# Tuning an antibody Fv against a HicA family toxin

The target was a type II toxin-antitoxin system HicA family toxin: MSTSEFIEEVKKLGYKVRWSHKNVSKRKTKIQLFPSGKKQPIAWVFTNEMNSMRSLGVDNDLFELLVTYSLTPINQRGVT

The starting Fv, numbered sequentially along each chain, was: VH: EVQLVESGGGLVQPGGSLRLSCAASGFTVSDYEMHWVRQAPGKGLEWVAGIEISKGSTYYADSVKGRFTISADTSKNTAYLQMNSLRAEDTAVYYCARLSSEIPHVIAYWGQGTLVTVSS VL: DIQMTQSPSSLSASVGDRVTITCRASQDITYRLAWYQQKPGKAPKLLISWADILDSGVPSRFSGSGSGTDFTLTISSLQPEDFATYYCQQHYTNVRTFGQGTKVEIK

Predicted starting complex, target first:
Amino acid sequence: MSTSEFIEEVKKLGYKVRWSHKNVSKRKTKIQLFPSGKKQPIAWVFTNEMNSMRSLGVDNDLFELLVTYSLTPINQRGVT
Amino acid sequence: EVQLVESGGGLVQPGGSLRLSCAASGFTVSDYEMHWVRQAPGKGLEWVAGIEISKGSTYYADSVKGRFTISADTSKNTAYLQMNSLRAEDTAVYYCARLSSEIPHVIAYWGQGTLVTVSS
Amino acid sequence: DIQMTQSPSSLSASVGDRVTITCRASQDITYRLAWYQQKPGKAPKLLISWADILDSGVPSRFSGSGSGTDFTLTISSLQPEDFATYYCQQHYTNVRTFGQGTKVEIK
Repeated sequence: MSTSEFIEEVKKLGYKVRWSHKNVSKRKTKIQLFPSGKKQPIAWVFTNEMNSMRSLGVDNDLFELLVTYSLTPINQRGVT
Repeated sequence: EVQLVESGGGLVQPGGSLRLSCAASGFTVSDYEMHWVRQAPGKGLEWVAGIEISKGSTYYADSVKGRFTISADTSKNTAYLQMNSLRAEDTAVYYCARLSSEIPHVIAYWGQGTLVTVSS
Repeated sequence: DIQMTQSPSSLSASVGDRVTITCRASQDITYRLAWYQQKPGKAPKLLISWADILDSGVPSRFSGSGSGTDFTLTISSLQPEDFATYYCQQHYTNVRTFGQGTKVEIK
């Protein structure tokens, strides 16, 4: 699953997507996912790390997307 | 620091040829898509061409297909736009551009541009 | 190629006004639309990607919305530094296309 496919599928589920630019220290890029109308993220995933995701009681559809993306080799994510 | 510096613009007659260069620094050109975007005087932006250097894939706007060739020299960390059969309509400032390193498929870095004038 | 049509071509507005610029794609491009700002004599600057993701350092008065074929850039309270031309660009296909631009004049 490429990063573009991940963003598209998460937006289709109704989540807002934001990059954490202020705390992307030391070369880590973090994507935060927000339920519609909420100011706090329910999940995070790192675009440049394997097996690196966090979730706070997400439903199965979002959880499967997070797992699938986090298991995707970095060079297959199609960023840049 | 990402920097893109265009060069090779100038005055050329219709039917002539010109090669633009985009010298890149702060990154390796083979790691990113490189693009050319032009702007005729007083007009809007027009995407011209793109290259995925690692895959050898090239893409062109219909207005330049068959006349322009995008390429790169990885040993010089430089992208090129070869412009043949130039027309008055090709008169523009030509920008070199690169994708974001974080957000997929989005142009985020731009050079200062180089002016190409096609006039008889 | 995907045609991108912006509206209006130009507008004049006062400081503090809410400004809305629209962009229409000739086919469904999902969320793959970017907005750029260009000031005279300068290269374009990325404002928004993927329809509604604000680029780092861009003031929060800028926002984007839409999906499919219809997209909107909104400036909630126009400032003097927002005098510029704004372009939408689809990044759905490898062959990118820009809208024709919208010139925003203060006053």

All structures and shifts in binding were computed, and none was checked by experiment.

## The heavy-chain loops

The first variant made the change heavy-chain Glu102→Ser in CDR-H3, where the glutamate had hydrogen-bonded to target His21. This improved predicted binding, and the variant became the template, the best design so far and the base for further changes. Serine lay against target Trp19 and Thr29, where a small residue probably fitted more easily.

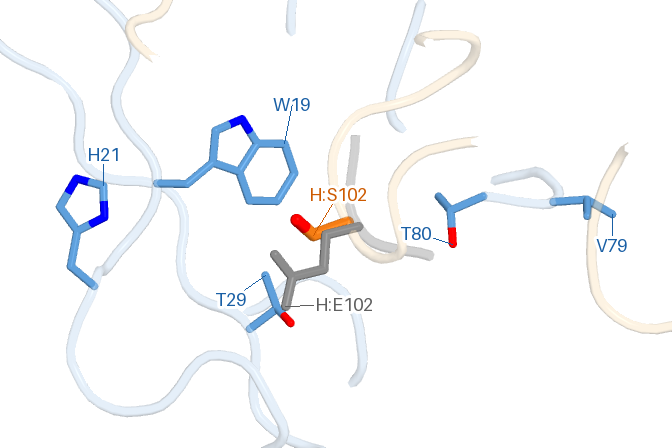
Heavy-chain Glu102→Ser near target Trp19, His21 and Thr29, with the old side chain gray, the new orange and target residues blue. The close-ups each come from a single predicted structure, whose polar contacts are dashed; only those that persist from model to model count as bonds in the text.

Next came heavy-chain Glu33→Leu/Ile103→Pro/His105→Asp. Glu33 had no stable partner, Ile103 touched target Trp19, and His105 hydrogen-bonded to target Ser4. The set produced a gain in computed binding and became the template. Those contacts persisted, while new hydrogen bonds joined heavy-chain Ser102 to target Trp19 and light-chain Tyr31 to the target's Lys11 backbone. Proline may have stiffened the loop, but no change was tested alone.

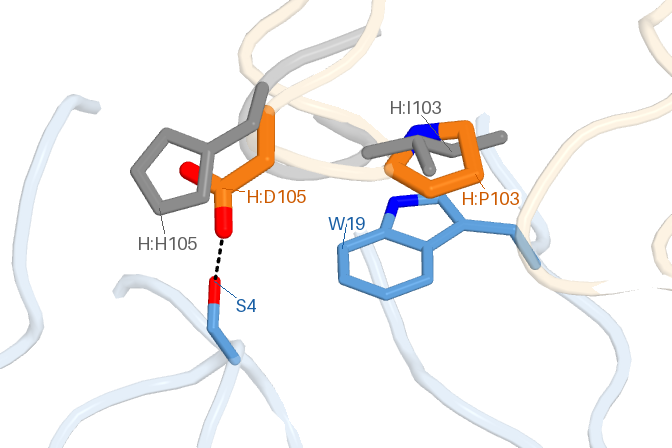
Heavy-chain Ile103→Pro/His105→Asp with target Ser4 and Trp19.

Heavy-chain Tyr32→Asn/Pro103→Val replaced a CDR-H1 tyrosine that grazed target Lys26, Val79 and Thr80, and the proline on target Trp19. I'd call the pair neutral for predicted binding, and the template stayed. Asn32 remained peripheral and valine still met Trp19, suggesting that proline was not essential.

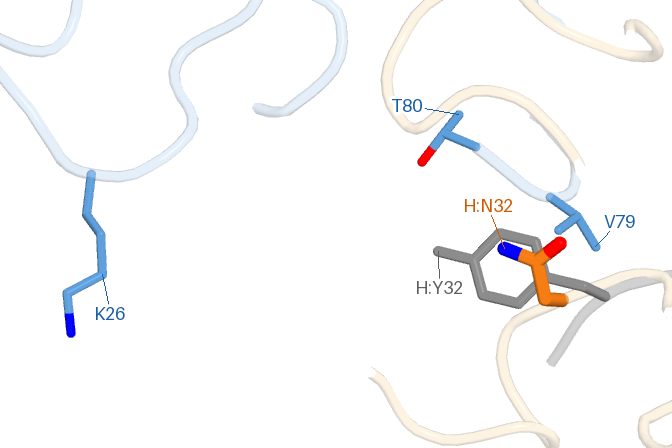
Heavy-chain Tyr32→Asn with target Lys26, Val79 and Thr80.

## Around the target's first helix

Light-chain Tyr31→Ile/Asp52→Glu altered CDR-L1 and CDR-L2. Tyr31 had rested on target Lys11 and Lys12 alongside its backbone bond, and Asp52 had formed a salt bridge with Lys11. The variant ranked far below the template in predicted binding and was dropped. It could not be placed reliably on the target, so blaming the lost ring or the longer acid would be conjecture.

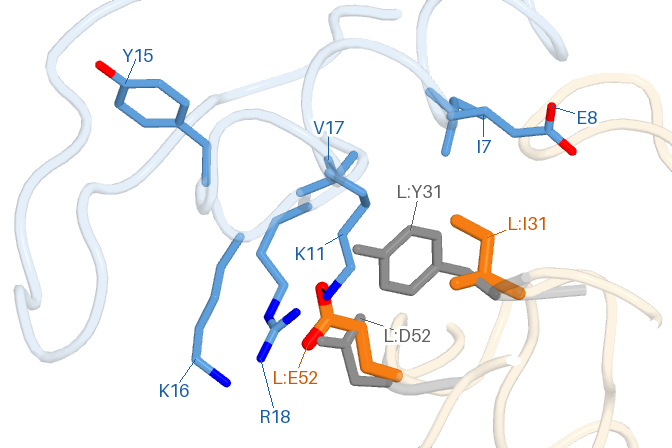
Light-chain Tyr31→Ile/Asp52→Glu with target Glu8, Lys11 and Lys16.

Heavy-chain Pro103→Leu/Pro104→Leu replaced two prolines touching target Trp19, with Pro104 also covering target Thr3, Ser4 and Ile7. Given these changes, the Fv was expected to bind worse, and they were discarded. The pose shifted: Leu103 met target Thr47, Asn48 and Arg77, while Leu104 kept only Trp19. The bulkier, more flexible loop apparently no longer nestled against the helix.

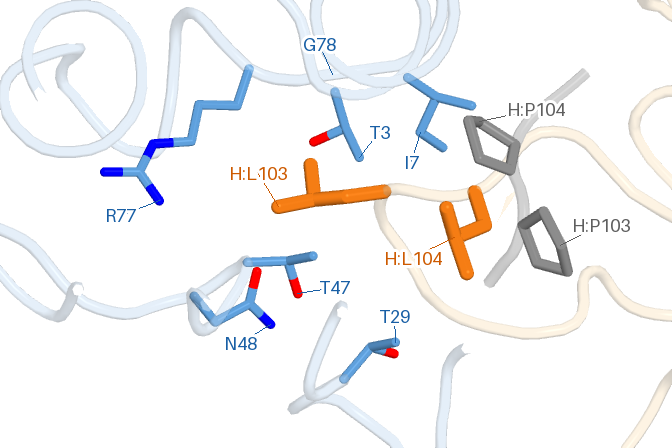
Heavy-chain Pro103→Leu/Pro104→Leu with target Thr3, Ile7, Thr47, Asn48 and Arg77.

Light-chain Arg32→Pro exchanged the salt-bridge partner of target Glu8. On its own, it severely impaired predicted binding and was rejected. No dependable pose emerged. Proline lacks the charge and also constrains the backbone, and either effect could have been responsible.

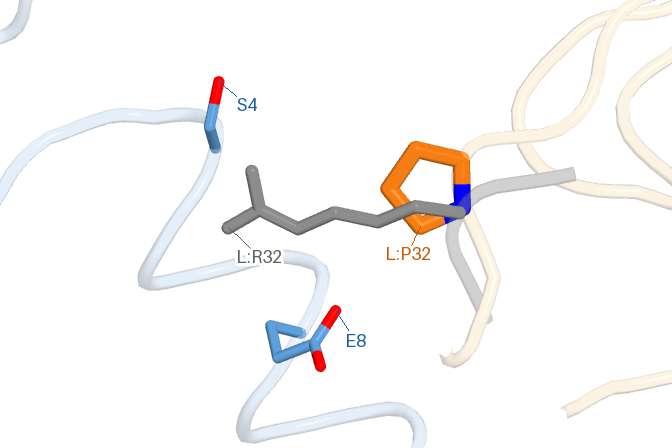
Light-chain Arg32→Pro with target Ser4 and Glu8.

Heavy-chain Ser101→Ile/light-chain Asp52→Gly changed a contact with target Thr80 and the bridge to target Lys11. The pair produced a large loss in computed binding and was set aside. Isoleucine still touched Thr80, but glycine had no lasting contact, and heavy-chain Ser102 lost its bond to target Trp19. The missing salt bridge was a plausible cause, though not an isolated one.

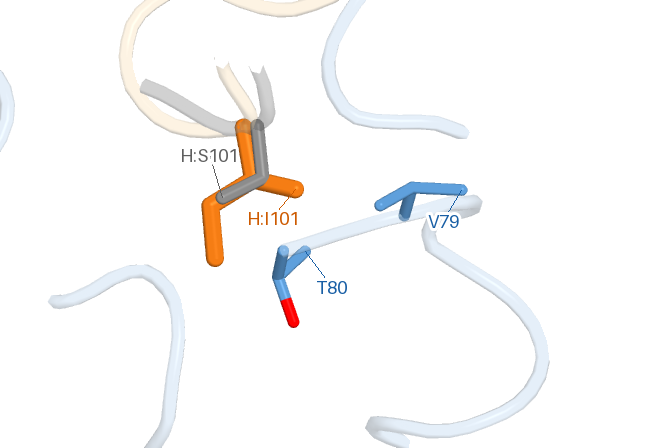
Heavy-chain Ser101→Ile with target Val79 and Thr80.

## Between the helix and the target's C-terminus

In heavy-chain Asp31→Leu/Tyr32→Met/Pro104→Asn, the first two residues had only brushed the target's tail, while Pro104 sat on the helix and target Trp19. I'd call this a heavy loser in predicted binding, so the template stood. In a shifted pose, Leu31 and Met32 were disengaged and Asn104 bonded to the target's Gly78 backbone. That polar contact probably compensated poorly for proline's packing.

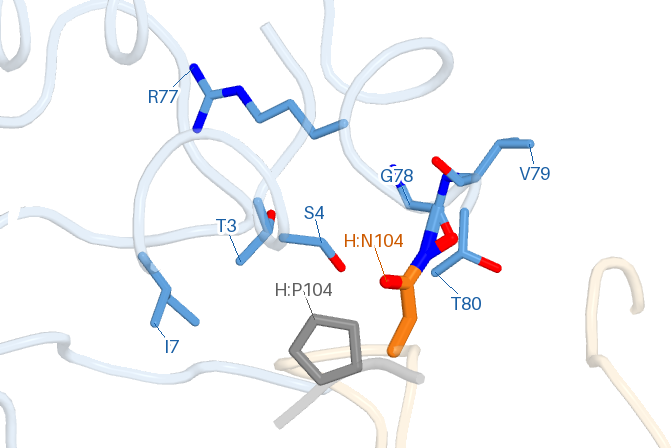
Heavy-chain Pro104→Asn with target Thr3, Ser4, Ile7 and Gly78.

Heavy-chain Asp105→Ser/light-chain Thr30→Val replaced residues hydrogen-bonded to target Ser4 and Glu8, respectively. Predicted binding ranked alongside that of the template, which was retained. Ser105 bonded instead to the backbone of target Val79 and Thr80, and Val30 still leaned on Glu8. New contacts at the tail may have offset the lost bonds.

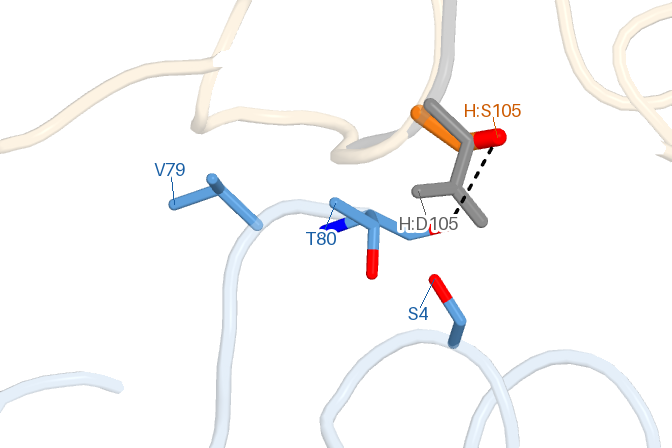
Heavy-chain Asp105→Ser with target Ser4, Val79 and Thr80.

Heavy-chain Glu52→Asn/Pro103→Ile/Asp105→His changed a CDR-H2 residue with no stable contact and restored the starting residues facing target Trp19 and Ser4. This Fv was expected to bind far worse and was abandoned. Asn52 stayed unengaged and Ile103 kept Trp19, but His105 merely skimmed target Ser4 and Gly78, and light-chain Tyr31 lost its backbone bond. These modest differences did not fully explain so large a drop.

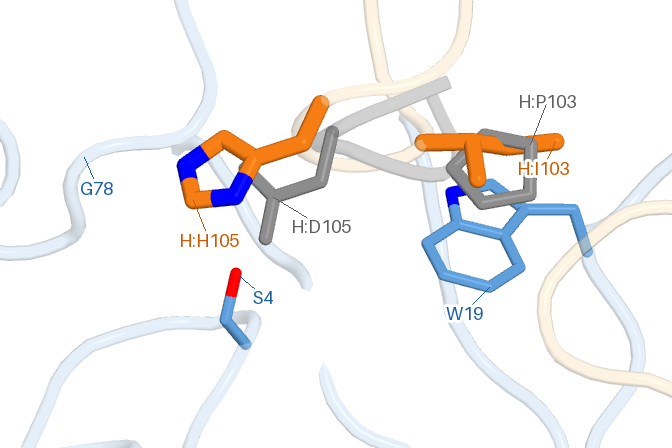
Heavy-chain Pro103→Ile/Asp105→His with target Ser4, Trp19 and Gly78.

Heavy-chain Tyr32→Lys/Ser102→Ala replaced the tyrosine grazing the tail and the serine bonded to target Trp19. Together they improved modelled binding, giving a new template. Alanine stayed against Trp19, while lysine touched target Thr80 and bonded to its backbone. A positive side chain may have suited the chain's terminal carboxylate, although its contribution was not separated from alanine's.

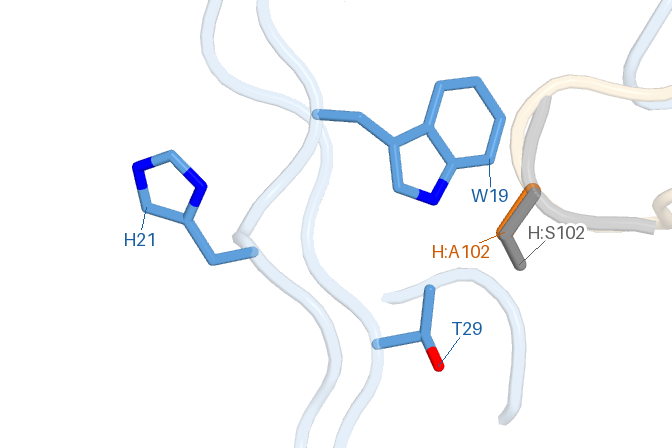
Heavy-chain Ser102→Ala with target Trp19, His21 and Thr29.

## CDR-L1 and target Lys11

Light-chain Tyr31→Trp/Arg32→Asn changed the partners of target Lys11 and Glu8. I'd call it a loser for predicted binding, and it was not kept. The Fv adopted a different pose, with Trp31 on target Val17, Arg18 and Phe34, and Asn32 bonded to Lys11. Losing the Glu8 bridge while enlarging the ring may have unseated the loop.

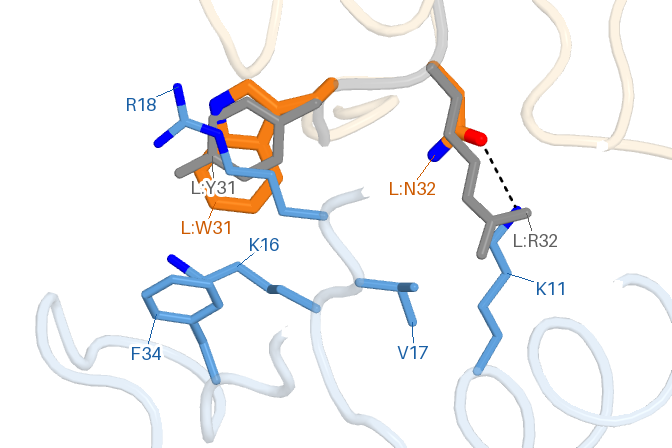
Light-chain Tyr31→Trp/Arg32→Asn with target Lys11, Val17, Arg18 and Phe34, the old binder overlaid on the new pose.

Heavy-chain Ala102→Ser/light-chain Tyr31→Phe added a hydroxyl beside target Trp19 and removed the one bonded to the target's Lys11 backbone. The variant ranked level with the template in computed binding and did not replace it. Serine touched Trp19, and phenylalanine covered target Lys11 and Lys12, suggesting that the ring mattered more than its hydrogen bond.

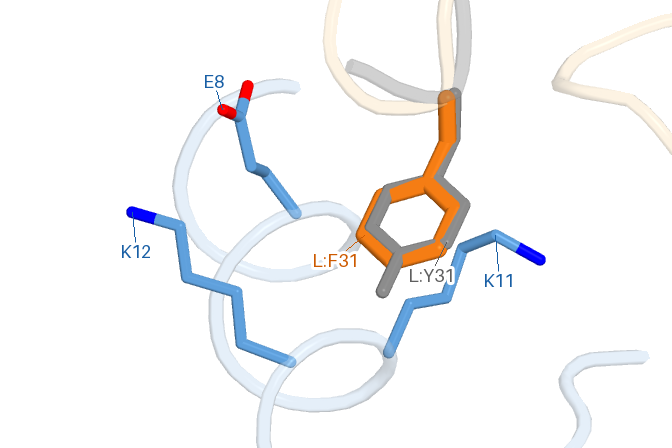
Light-chain Tyr31→Phe with target Glu8, Lys11 and Lys12.

Light-chain Tyr31→Glu swapped that same ring on target Lys11 for an acid. With this change alone, the Fv was predicted to bind far worse, so tyrosine stayed. Glutamate touched Lys11 without forming a salt bridge, and light-chain Thr30 lost hold of target Glu8. Lost aromatic surface and repulsion from Glu8 were both plausible causes.

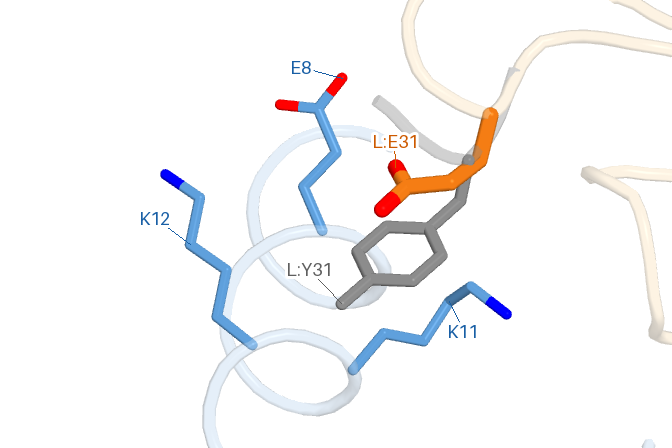
Light-chain Tyr31→Glu with target Glu8, Lys11 and Lys12.

Heavy-chain Lys32→His/Ala102→Ser came with light-chain Tyr31→Phe, at positions touching target Thr80, Trp19 and Lys11, respectively. The combination had essentially no effect on predicted binding and was not adopted. Histidine reproduced lysine's Thr80 contacts, and serine and phenylalanine packed as before. Donating a hydrogen bond from heavy-chain position 32 therefore seemed sufficient without a full charge.

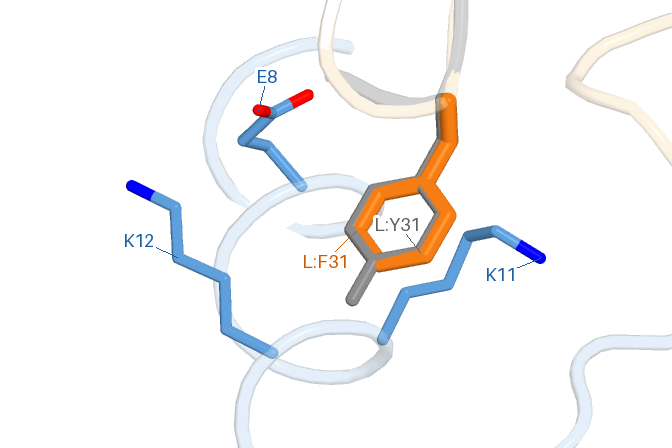
Light-chain Tyr31→Phe in this variant, with target Glu8, Lys11 and Lys12.

## CDR-H3 and CDR-L2

Heavy-chain Tyr109→Leu changed a CDR-H3 residue with no persistent target contact. It produced no net change in modelled binding, and the template remained. Heavy-chain Lys32 lost some packing against target Thr80, but leucine was as unengaged as tyrosine, which probably explained the tolerance.

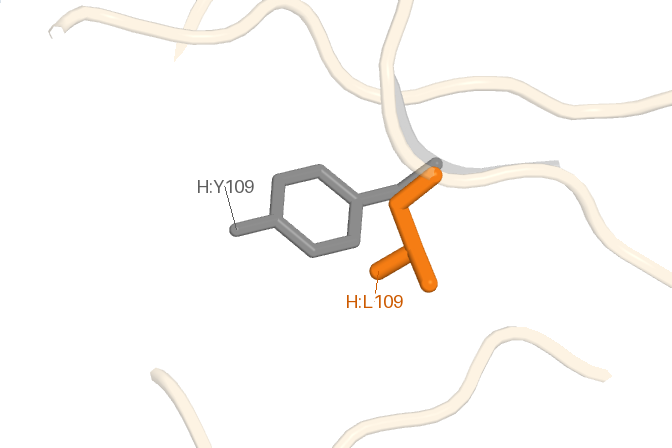
Heavy-chain Tyr109→Leu, with no target residue near enough to draw.

Heavy-chain Ala102→Ser/light-chain Ile53→Asp replaced the alanine on target Trp19 and an isoleucine lying against target Lys11 and Val17. The pair produced a gain in predicted binding and became the template. Asp53 formed salt bridges with target Arg18 and Lys22, and Ser102 bonded to the backbone of target His21, Asn23 and Val24. Heavy-chain Ser100 also bonded to Asn23, while light-chain Thr30 lost its hydrogen bond to target Glu8. Restoring serine had brought no gain in earlier combinations, so aspartate may have drawn this target loop within reach, though it was never tested alone.

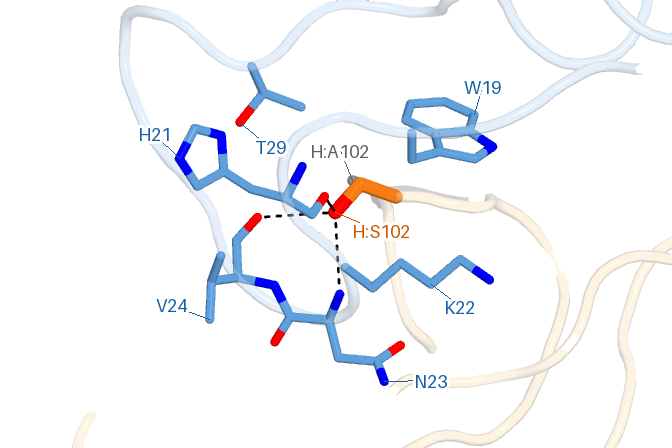
Heavy-chain Ala102→Ser with target Trp19, His21, Lys22, Asn23 and Val24.

## The whole interface

That template was the best design overall, with predicted binding far better than at the start: VH: EVQLVESGGGLVQPGGSLRLSCAASGFTVSDKLMHWVRQAPGKGLEWVAGIEISKGSTYYADSVKGRFTISADTSKNTAYLQMNSLRAEDTAVYYCARLSSSPPDVIAYWGQGTLVTVSS VL: DIQMTQSPSSLSASVGDRVTITCRASQDITYRLAWYQQKPGKAPKLLISWADDLDSGVPSRFSGSGSGTDFTLTISSLQPEDFATYYCQQHYTNVRTFGQGTKVEIK

It carried heavy-chain Tyr32→Lys/Glu33→Leu/Glu102→Ser/Ile103→Pro/His105→Asp and light-chain Ile53→Asp.

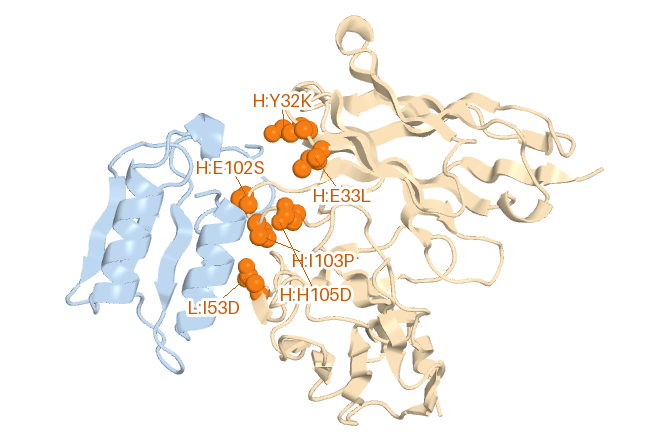
The final complex, with the target pale blue, the binder pale orange and side chains differing from the start as orange spheres.

On the light chain, the predictions favored matched charges: Arg32 opposite target Glu8, and Asp52 and Asp53 facing the basic patch of target Lys11, Lys16, Arg18 and Lys22. They also favored tyrosine or phenylalanine at light-chain position 31, lying on the helix along with the unchanged light-chain Trp50.

On the heavy chain, they favored a small residue at 102 and proline or valine at 103 against target Trp19, with Pro104 seated on the helix. Aspartate or serine at 105 supplied hydrogen bonds, and lysine or histidine at 32 reached target Thr80.

The predictions argued against an acid at light-chain position 31 or proline at light-chain position 32. Every variant replacing heavy-chain Pro104, light-chain Arg32 or light-chain Asp52 also lost predicted binding, although most of that evidence came from combined changes.